Scientist: The target is an unannotated protein from unclassified Lentimonas, possibly a single domain of it.

Target sequence: MILEPGETIFVASRRNFESDQRRHFVGTVERCTETTVRAIGYVFMMNLNKRFEKKPEKRTQIFSLIDSRIIINVLPSGASLDHIEYISQANRLYLCDGQDFIYDINEFRTG

Starting binder: SLAEILDEFFDEVNSIMDSLADKNPKLVDQIGDYTDKFDEFLEKNNITDPEELEKYASQFLEFLKKLVKAAQ

Here is the predicted structure of the unmutated complex.
Amino acid sequence: MILEPGETIFVASRRNFESDQRRHFVGTVERCTETTVRAIGYVFMMNLNKRFEKKPEKRTQIFSLIDSRIIINVLPSGASLDHIEYISQANRLYLCDGQDFIYDINEFRTG
Amino acid sequence: SLAEILDEFFDEVNSIMDSLADKNPKLVDQIGDYTDKFDEFLEKNNITDPEELEKYASQFLEFLKKLVKAAQ
């Protein structure tokens, strides 16, 4: 996978243990190497009701590109990162920005 | 394995930065820069031995924890 600074990414963690809290990250790549990516954006944590809840603080995350526990999707350009939210429509989970951007993330609904 | 050690390492780094996100964003930036330098160190010195990697990662994480404690 080749990432470029300025790209928007969606990151999901594969469950290693049943007790692992499920989290997603949506952010813009700040720096990357062949083995790591550092991005700034928002974390979504699965709550006790099995719904992802957006954490309000903008966060920096660093991911290993050689880590098999994560899935990184490069999103189409144009999303307004500061307005990123999750919506449920027609029984499917979508990532949206309150305007034109919408991206189906239903396969990651449970983590 | 190397992948498991790196995964745990970045999980811990991210956890530290998460705890500072609304309190000290400048320190988060510094931690990011230090972690970039640590990653460069691993690559430049071709650190591929799991025991050696775990030692360096533990030392770096201890440094970060002391840095955070001193800033509080």
């Amino acid at each position: 996978m080749i990432l470029e600074p300025g790209e928007t990414i969606f990151v999901a963690s594969r469950r290693n243990f049943e007790s692992d809290q499920r989290r997603h990250f949506v952010g813009t790549v700040e720096r990357c190497t062949e083995t790591t990516v550092r991005a700034i954006g928002y974390v979504f944590m699965m709550n006790l009701n099995k719904r992802f809840e957006k954490k309000p603080e903008k966060r920096t995350q660093i991911f290993s590109l050689i880590d098999s526990r994560i899935i990184i999707n490069v999103l189409p350009s144009g999303a307004s990162l500061d307005h990123i939210e999750y919506i449920s429509q027609a029984n499917r989970l979508y990532l949206c920005d309150g305007q034109d951007f919408i991206y189906d993330i239903n396969e990651f609904r449970t983590g | 394995s190397l992948a498991e050690i790196l995964d745990e390492f970045f999980d811990e780094v991210n956890s530290i930065m998460d705890s500072l996100a609304d309190k000290n964003p400048k320190l988060v930036d510094q931690i990011g820069d230090y972690t970039d330098k640590f990653d460069e160190f691993l690559e430049k010195n071709n650190i591929t031995d799991p025991e050696e990697l775990e030692k360096y990662a533990s030392q770096f994480l201890e440094f970060l924890k002391k840095l955070v404690k001193a800033a509080q």

All structures and binding effects here are inferred by computation, not measured.

What does the first candidate, V28A+D36S, do?

Colleague: Predicted binding is much weaker. On the binder's second helix, Asp36 forms salt bridges with target Arg31 and Arg38, whereas serine only hydrogen-bonds to Arg38. Ala28 also loses valine's marginal contact with target Thr60, so either edit could contribute.

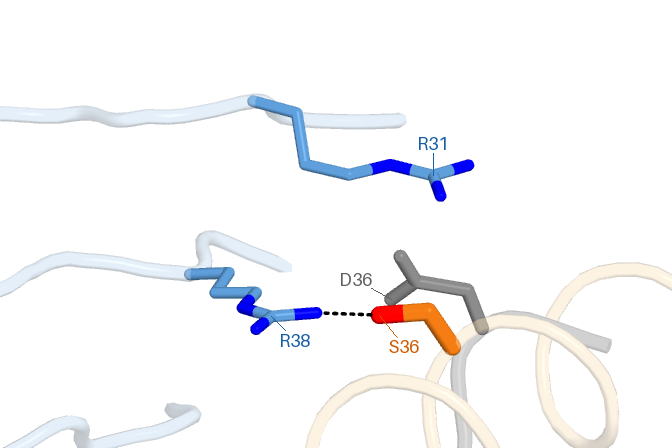
D36S beside target Arg31 and Arg38, with the old side chain gray, the new one orange and target residues blue. In every panel, a dashed line is a polar contact in that particular model; some don't hold up in repeat predictions, and the text doesn't count them.

Scientist: What about D18E+A21R, on the first helix?

Colleague: The pair is predicted to be strongly deleterious. Glu18 keeps aspartate's partners, target Arg23, Arg59 and Gln61. Arg21 adds a salt bridge to target Glu57 but brings positive charge near Arg59. That repulsion, or the longer side chains, may outweigh the gain.

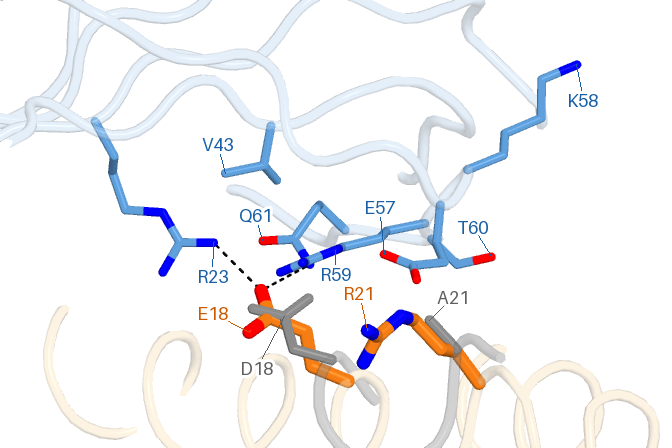
D18E+A21R with target Arg23, Glu57, Arg59 and Gln61.

Scientist: And S15D+P50D?

Colleague: Predicted binding is stronger, making this the incumbent. Binder Ser15 has no steady partner, but aspartate there pairs with target Arg15 and Arg23. Position 50, on the third helix, makes no lasting contact either way. The new salt bridges are the likelier explanation, though neither edit is tested alone.

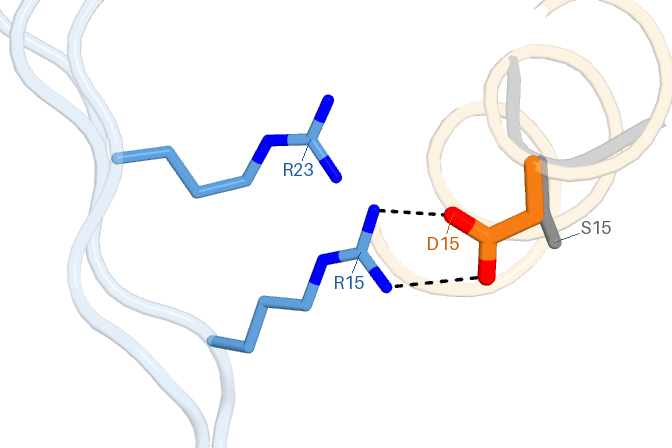
S15D with target Arg15 and Arg23.

Scientist: Building on that, how does L6F+D36V fare?

Colleague: It makes predicted binding much weaker. Phe6 rests against target Ile66, which leucine only grazes, but Val36 trades the salt bridges to target Arg31 and Arg38 for glancing contacts. Binder Asp11 and Asp15 also lose their bridges to target Arg15, so lost charge pairing may be the cost.

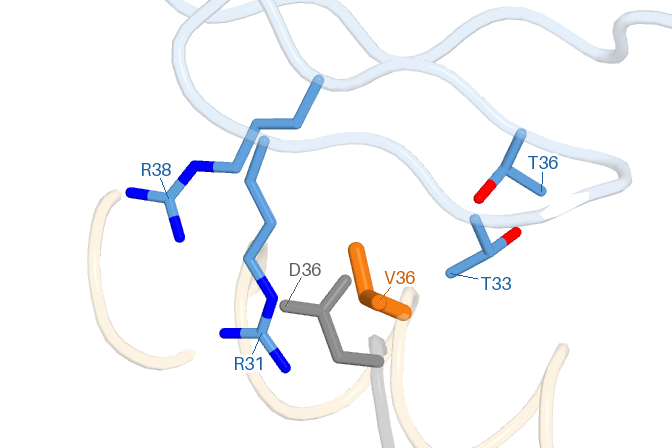
D36V among target Arg31, Thr33, Thr36 and Arg38.

Scientist: What if the pair is D36V+D39V?

Colleague: That is predicted to be beneficial, and both edits join the incumbent. Val36 now packs against target Arg31 and Arg38. Val39 lies against target Thr33 and Thr36, where aspartate only brushes the latter. Meanwhile, binder Asp29 and Glu40 form bridges to Arg38 and Arg31, respectively. Valine at 36 seems to depend on context, perhaps needing neighboring packing and other acids to satisfy the arginines.

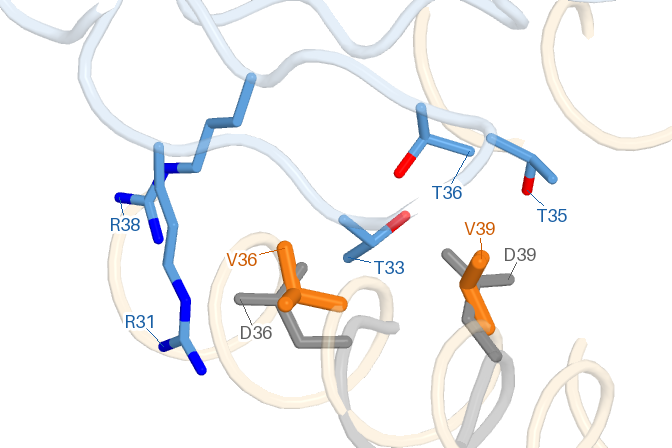
D36V+D39V with target Arg31, Thr33, Thr36 and Arg38.

Scientist: What comes of M17Y+D22E?

Colleague: Much weaker predicted binding. Tyr17 adds target Gln61 to methionine's contacts with Thr60 and Ile62, while Glu22 stops packing on target Glu57 yet stays near its negative charge. Binder Asp15 and Asp29 each lose a salt bridge, suggesting that the bulky ring may unsettle the fit.

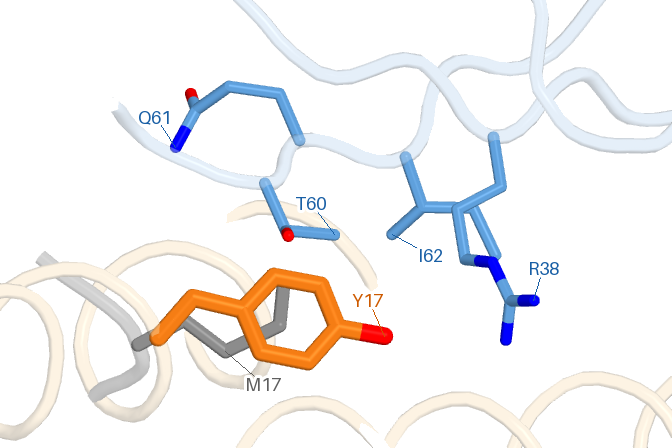
M17Y with target Thr60, Gln61 and Ile62.

Scientist: How about D18N+E40K?

Colleague: This candidate is predicted to be strongly deleterious, and its pose changes. Neutral Asn18 gives up the bridges to target Arg23 and Arg59 and contacts Ile62 instead. Lys40 loses glutamate's hold on target Arg31 and Thr33. Removing two acids plausibly suits this arginine-rich surface poorly.

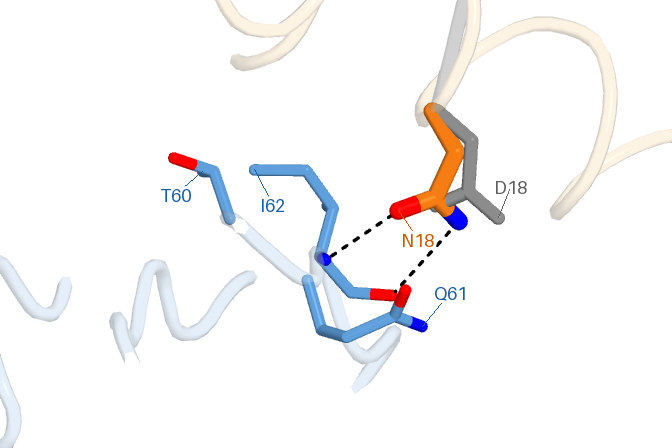
D18N with target Thr60, Gln61 and Ile62, the old binder overlaid on the new pose.

Scientist: And E8D+F10M?

Colleague: Predicted binding is essentially unchanged, so the incumbent stays. Binder position 8 swaps a hydrogen bond to target Asn16 for a salt bridge to Arg69. Met10 keeps phenylalanine's contacts with target Thr36 and Ile62 but not Ser64, and the bridges to target Arg15 disappear. Gains and losses may cancel.

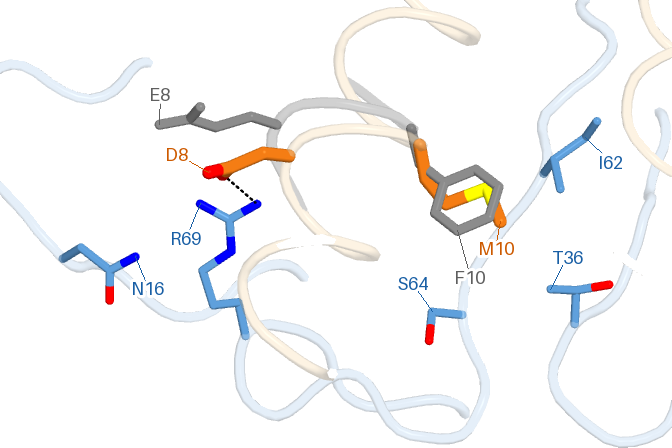
E8D+F10M with target Asn16, Thr36, Ile62, Ser64 and Arg69.

Scientist: What happens with N14H+D22E?

Colleague: Predicted binding is far weaker. The binder cannot be placed reliably, so there are no new contacts to interpret. In the incumbent, Asn14 packs against target Gln61 and hydrogen-bonds to the backbone of Ile62, a geometry histidine may not reproduce. However, D22E, near target Glu57, appears in an earlier losing candidate too.

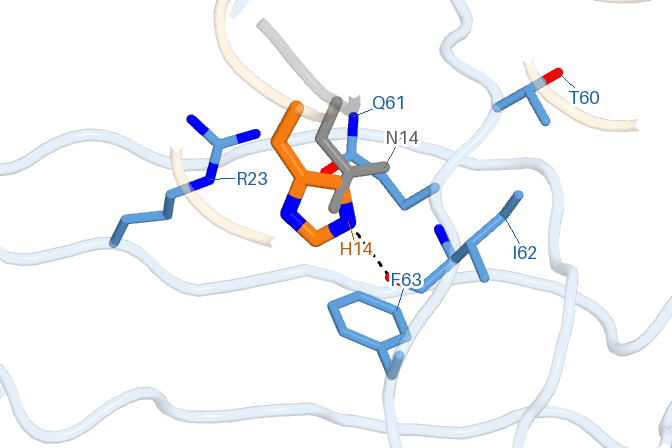
N14H with target Gln61, Ile62 and Phe63.

Scientist: What does D7F+F10L do?

Colleague: It is predicted to be beneficial and becomes the incumbent. Binder Asp7 pairs with target Arg69 but sits near negatively charged Asp67; phenylalanine instead packs against both and Ile70. Leu10 keeps target Ile62 and Ser64 while exchanging Thr36 for Phe63, and binder Leu2 and Leu6 gain contacts. Broader nonpolar packing and less repulsion may outweigh the loss of both salt bridges from binder Asp15.

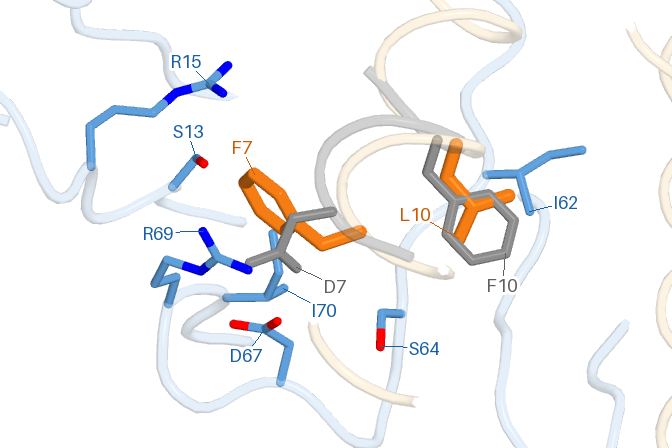
D7F+F10L with target Ile62, Ser64, Asp67, Arg69 and Ile70.

Scientist: From there, what about D18W+D33Y?

Colleague: Predicted binding becomes much weaker. Trp18 reaches target Val43, Met45, Lys55 and Arg59 but forfeits the salt bridges to Arg23 and Arg59. Tyr33 loses aspartate's bridge to target Arg38 and finds no steady replacement. Aromatic bulk apparently cannot substitute for these charge pairs.

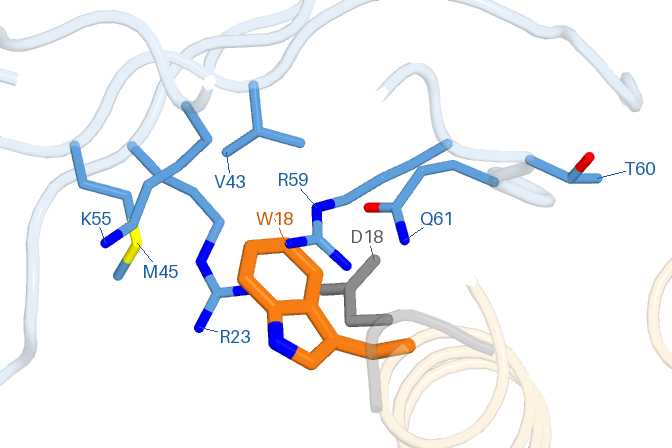
D18W with target Arg23, Val43, Met45, Lys55 and Arg59.

Scientist: And A21R+E40P?

Colleague: Together they are predicted to be highly deleterious. Binder Ala21 fits against target Glu57 and Arg59, whereas arginine again puts like charge beside Arg59. Pro40 still touches target Thr33 but loses the bridge to Arg31, and proline may also distort the second helix.

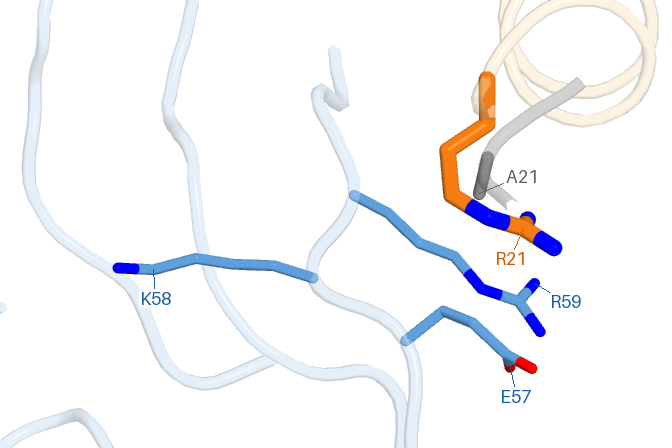
A21R with target Glu57, Lys58 and Arg59.

Scientist: How does V36I+E40Y compare?

Colleague: It is predicted to be neutral and is not carried forward. The larger Ile36 adds target Thr33 and Ile62 to valine's contacts, while Tyr40 keeps Thr33 but cannot form a salt bridge with target Arg31. Extra packing may offset the missing charge.

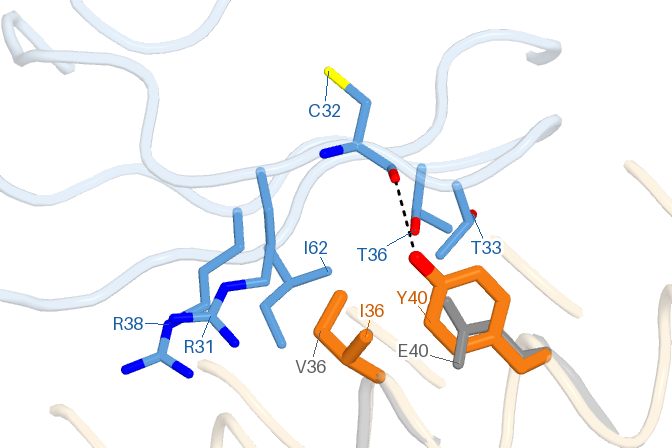
V36I+E40Y with target Arg31, Thr33, Arg38 and Ile62.

Scientist: What about D33F+E43F, also on the second helix?

Colleague: Predicted binding is much weaker. Phe33 only skims target Arg38, aspartate's salt-bridge partner. Binder Glu43, despite the like charge of target Glu34, hydrogen-bonds to Thr33, Thr35 and the backbone of that loop. Phe43 packs against target Thr35 and Ile66, but its ring cannot supply those bonds. Both polar losses probably matter.

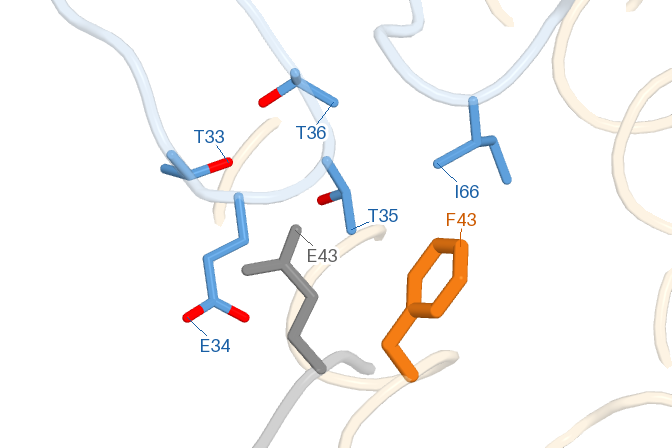
E43F with target Thr33, Glu34, Thr35 and Ile66.

Scientist: And A3L+D22G?

Colleague: Predicted binding is about the same, and the incumbent stands. Leu3 settles on target Ile66, which alanine scarcely reaches, but binder Leu2 and Leu6 lose contacts. Gly22 removes both the like charge near target Glu57 and most of the packing there. Each change looks like a trade.

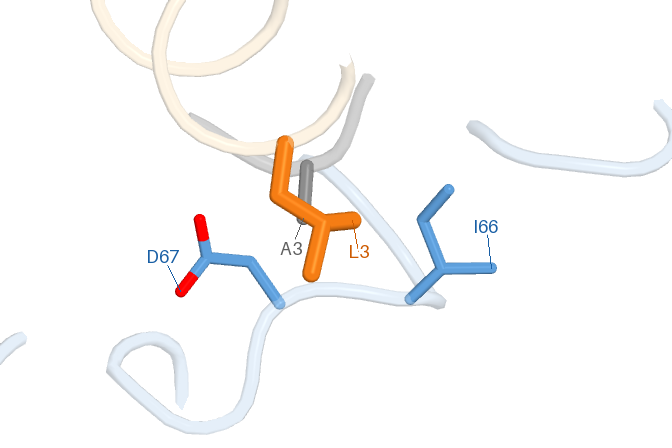
A3L with target Ile66 and Asp67.

Scientist: What does L10M+E40T give?

Colleague: Weaker predicted binding. Met10 keeps target Ile62 and gains Thr36 but loses Phe63 and Ser64, and binder Leu6 loses packing too. Thr40 drops the bridge to target Arg31 and hardly reaches Thr33. Either edit could be responsible.

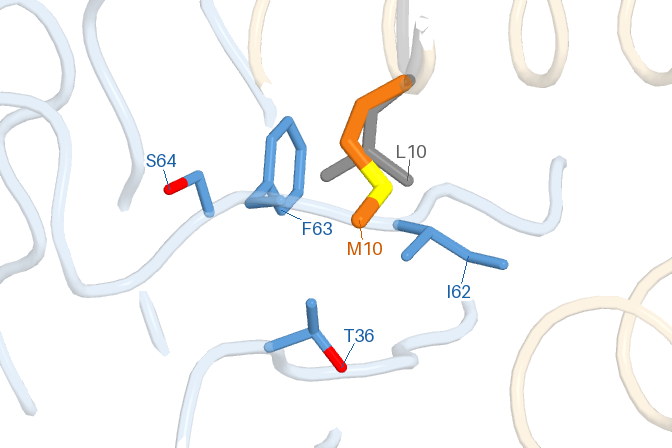
L10M with target Thr36, Ile62, Phe63 and Ser64.

Scientist: Which design is best overall?

Colleague: The incumbent carrying D7F+F10L+S15D+D36V+D39V+P50D, whose predicted binding is much stronger than the starting binder's, with a confidently modelled interface.

Final binder: SLAEILFEFLDEVNDIMDSLADKNPKLVDQIGDYTVKFVEFLEKNNITDDEELEKYASQFLEFLKKLVKAAQ

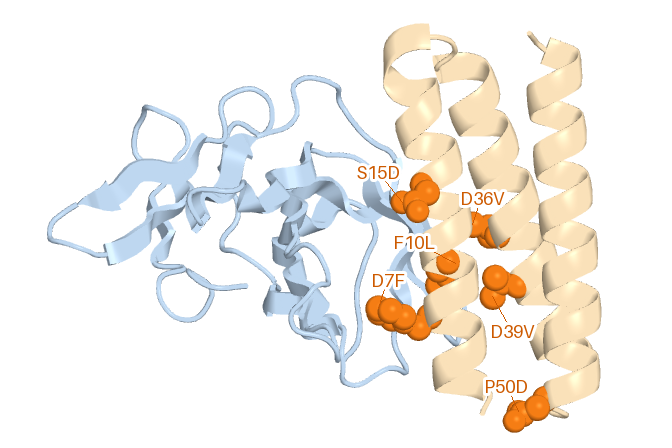
The final complex, with the target pale blue, the binder pale orange and side chains that differ from the start as orange spheres.

Scientist: So what does this target want from a binder?

Colleague: The predictions favor nonpolar packing bordered by acids. On the binder's first helix, Leu2, Leu6, Phe7, Leu10 and Met17 cover the target's stretch from Thr60 to Ile70. On the second, Val36 and Val39 together fit against target Arg31, Thr33, Thr36 and Arg38.

They also favor binder aspartates at 11, 18, 29 and 33 and glutamate at 40, all facing target arginines. Even glutamate at 18 appears only in a losing pair, whereas tyrosine at 40 is tolerated alongside Ile36. Binder Asn14 and Glu43 supply hydrogen bonds to the target's backbone, and small Ala21 fits beside target Arg59.

They disfavor positive charge at binder positions 21 and 40, proline at 40, and aromatic rings at 14, 17, 18, 33 and 43. Because the edits come in pairs, each of these single-position preferences remains an inference.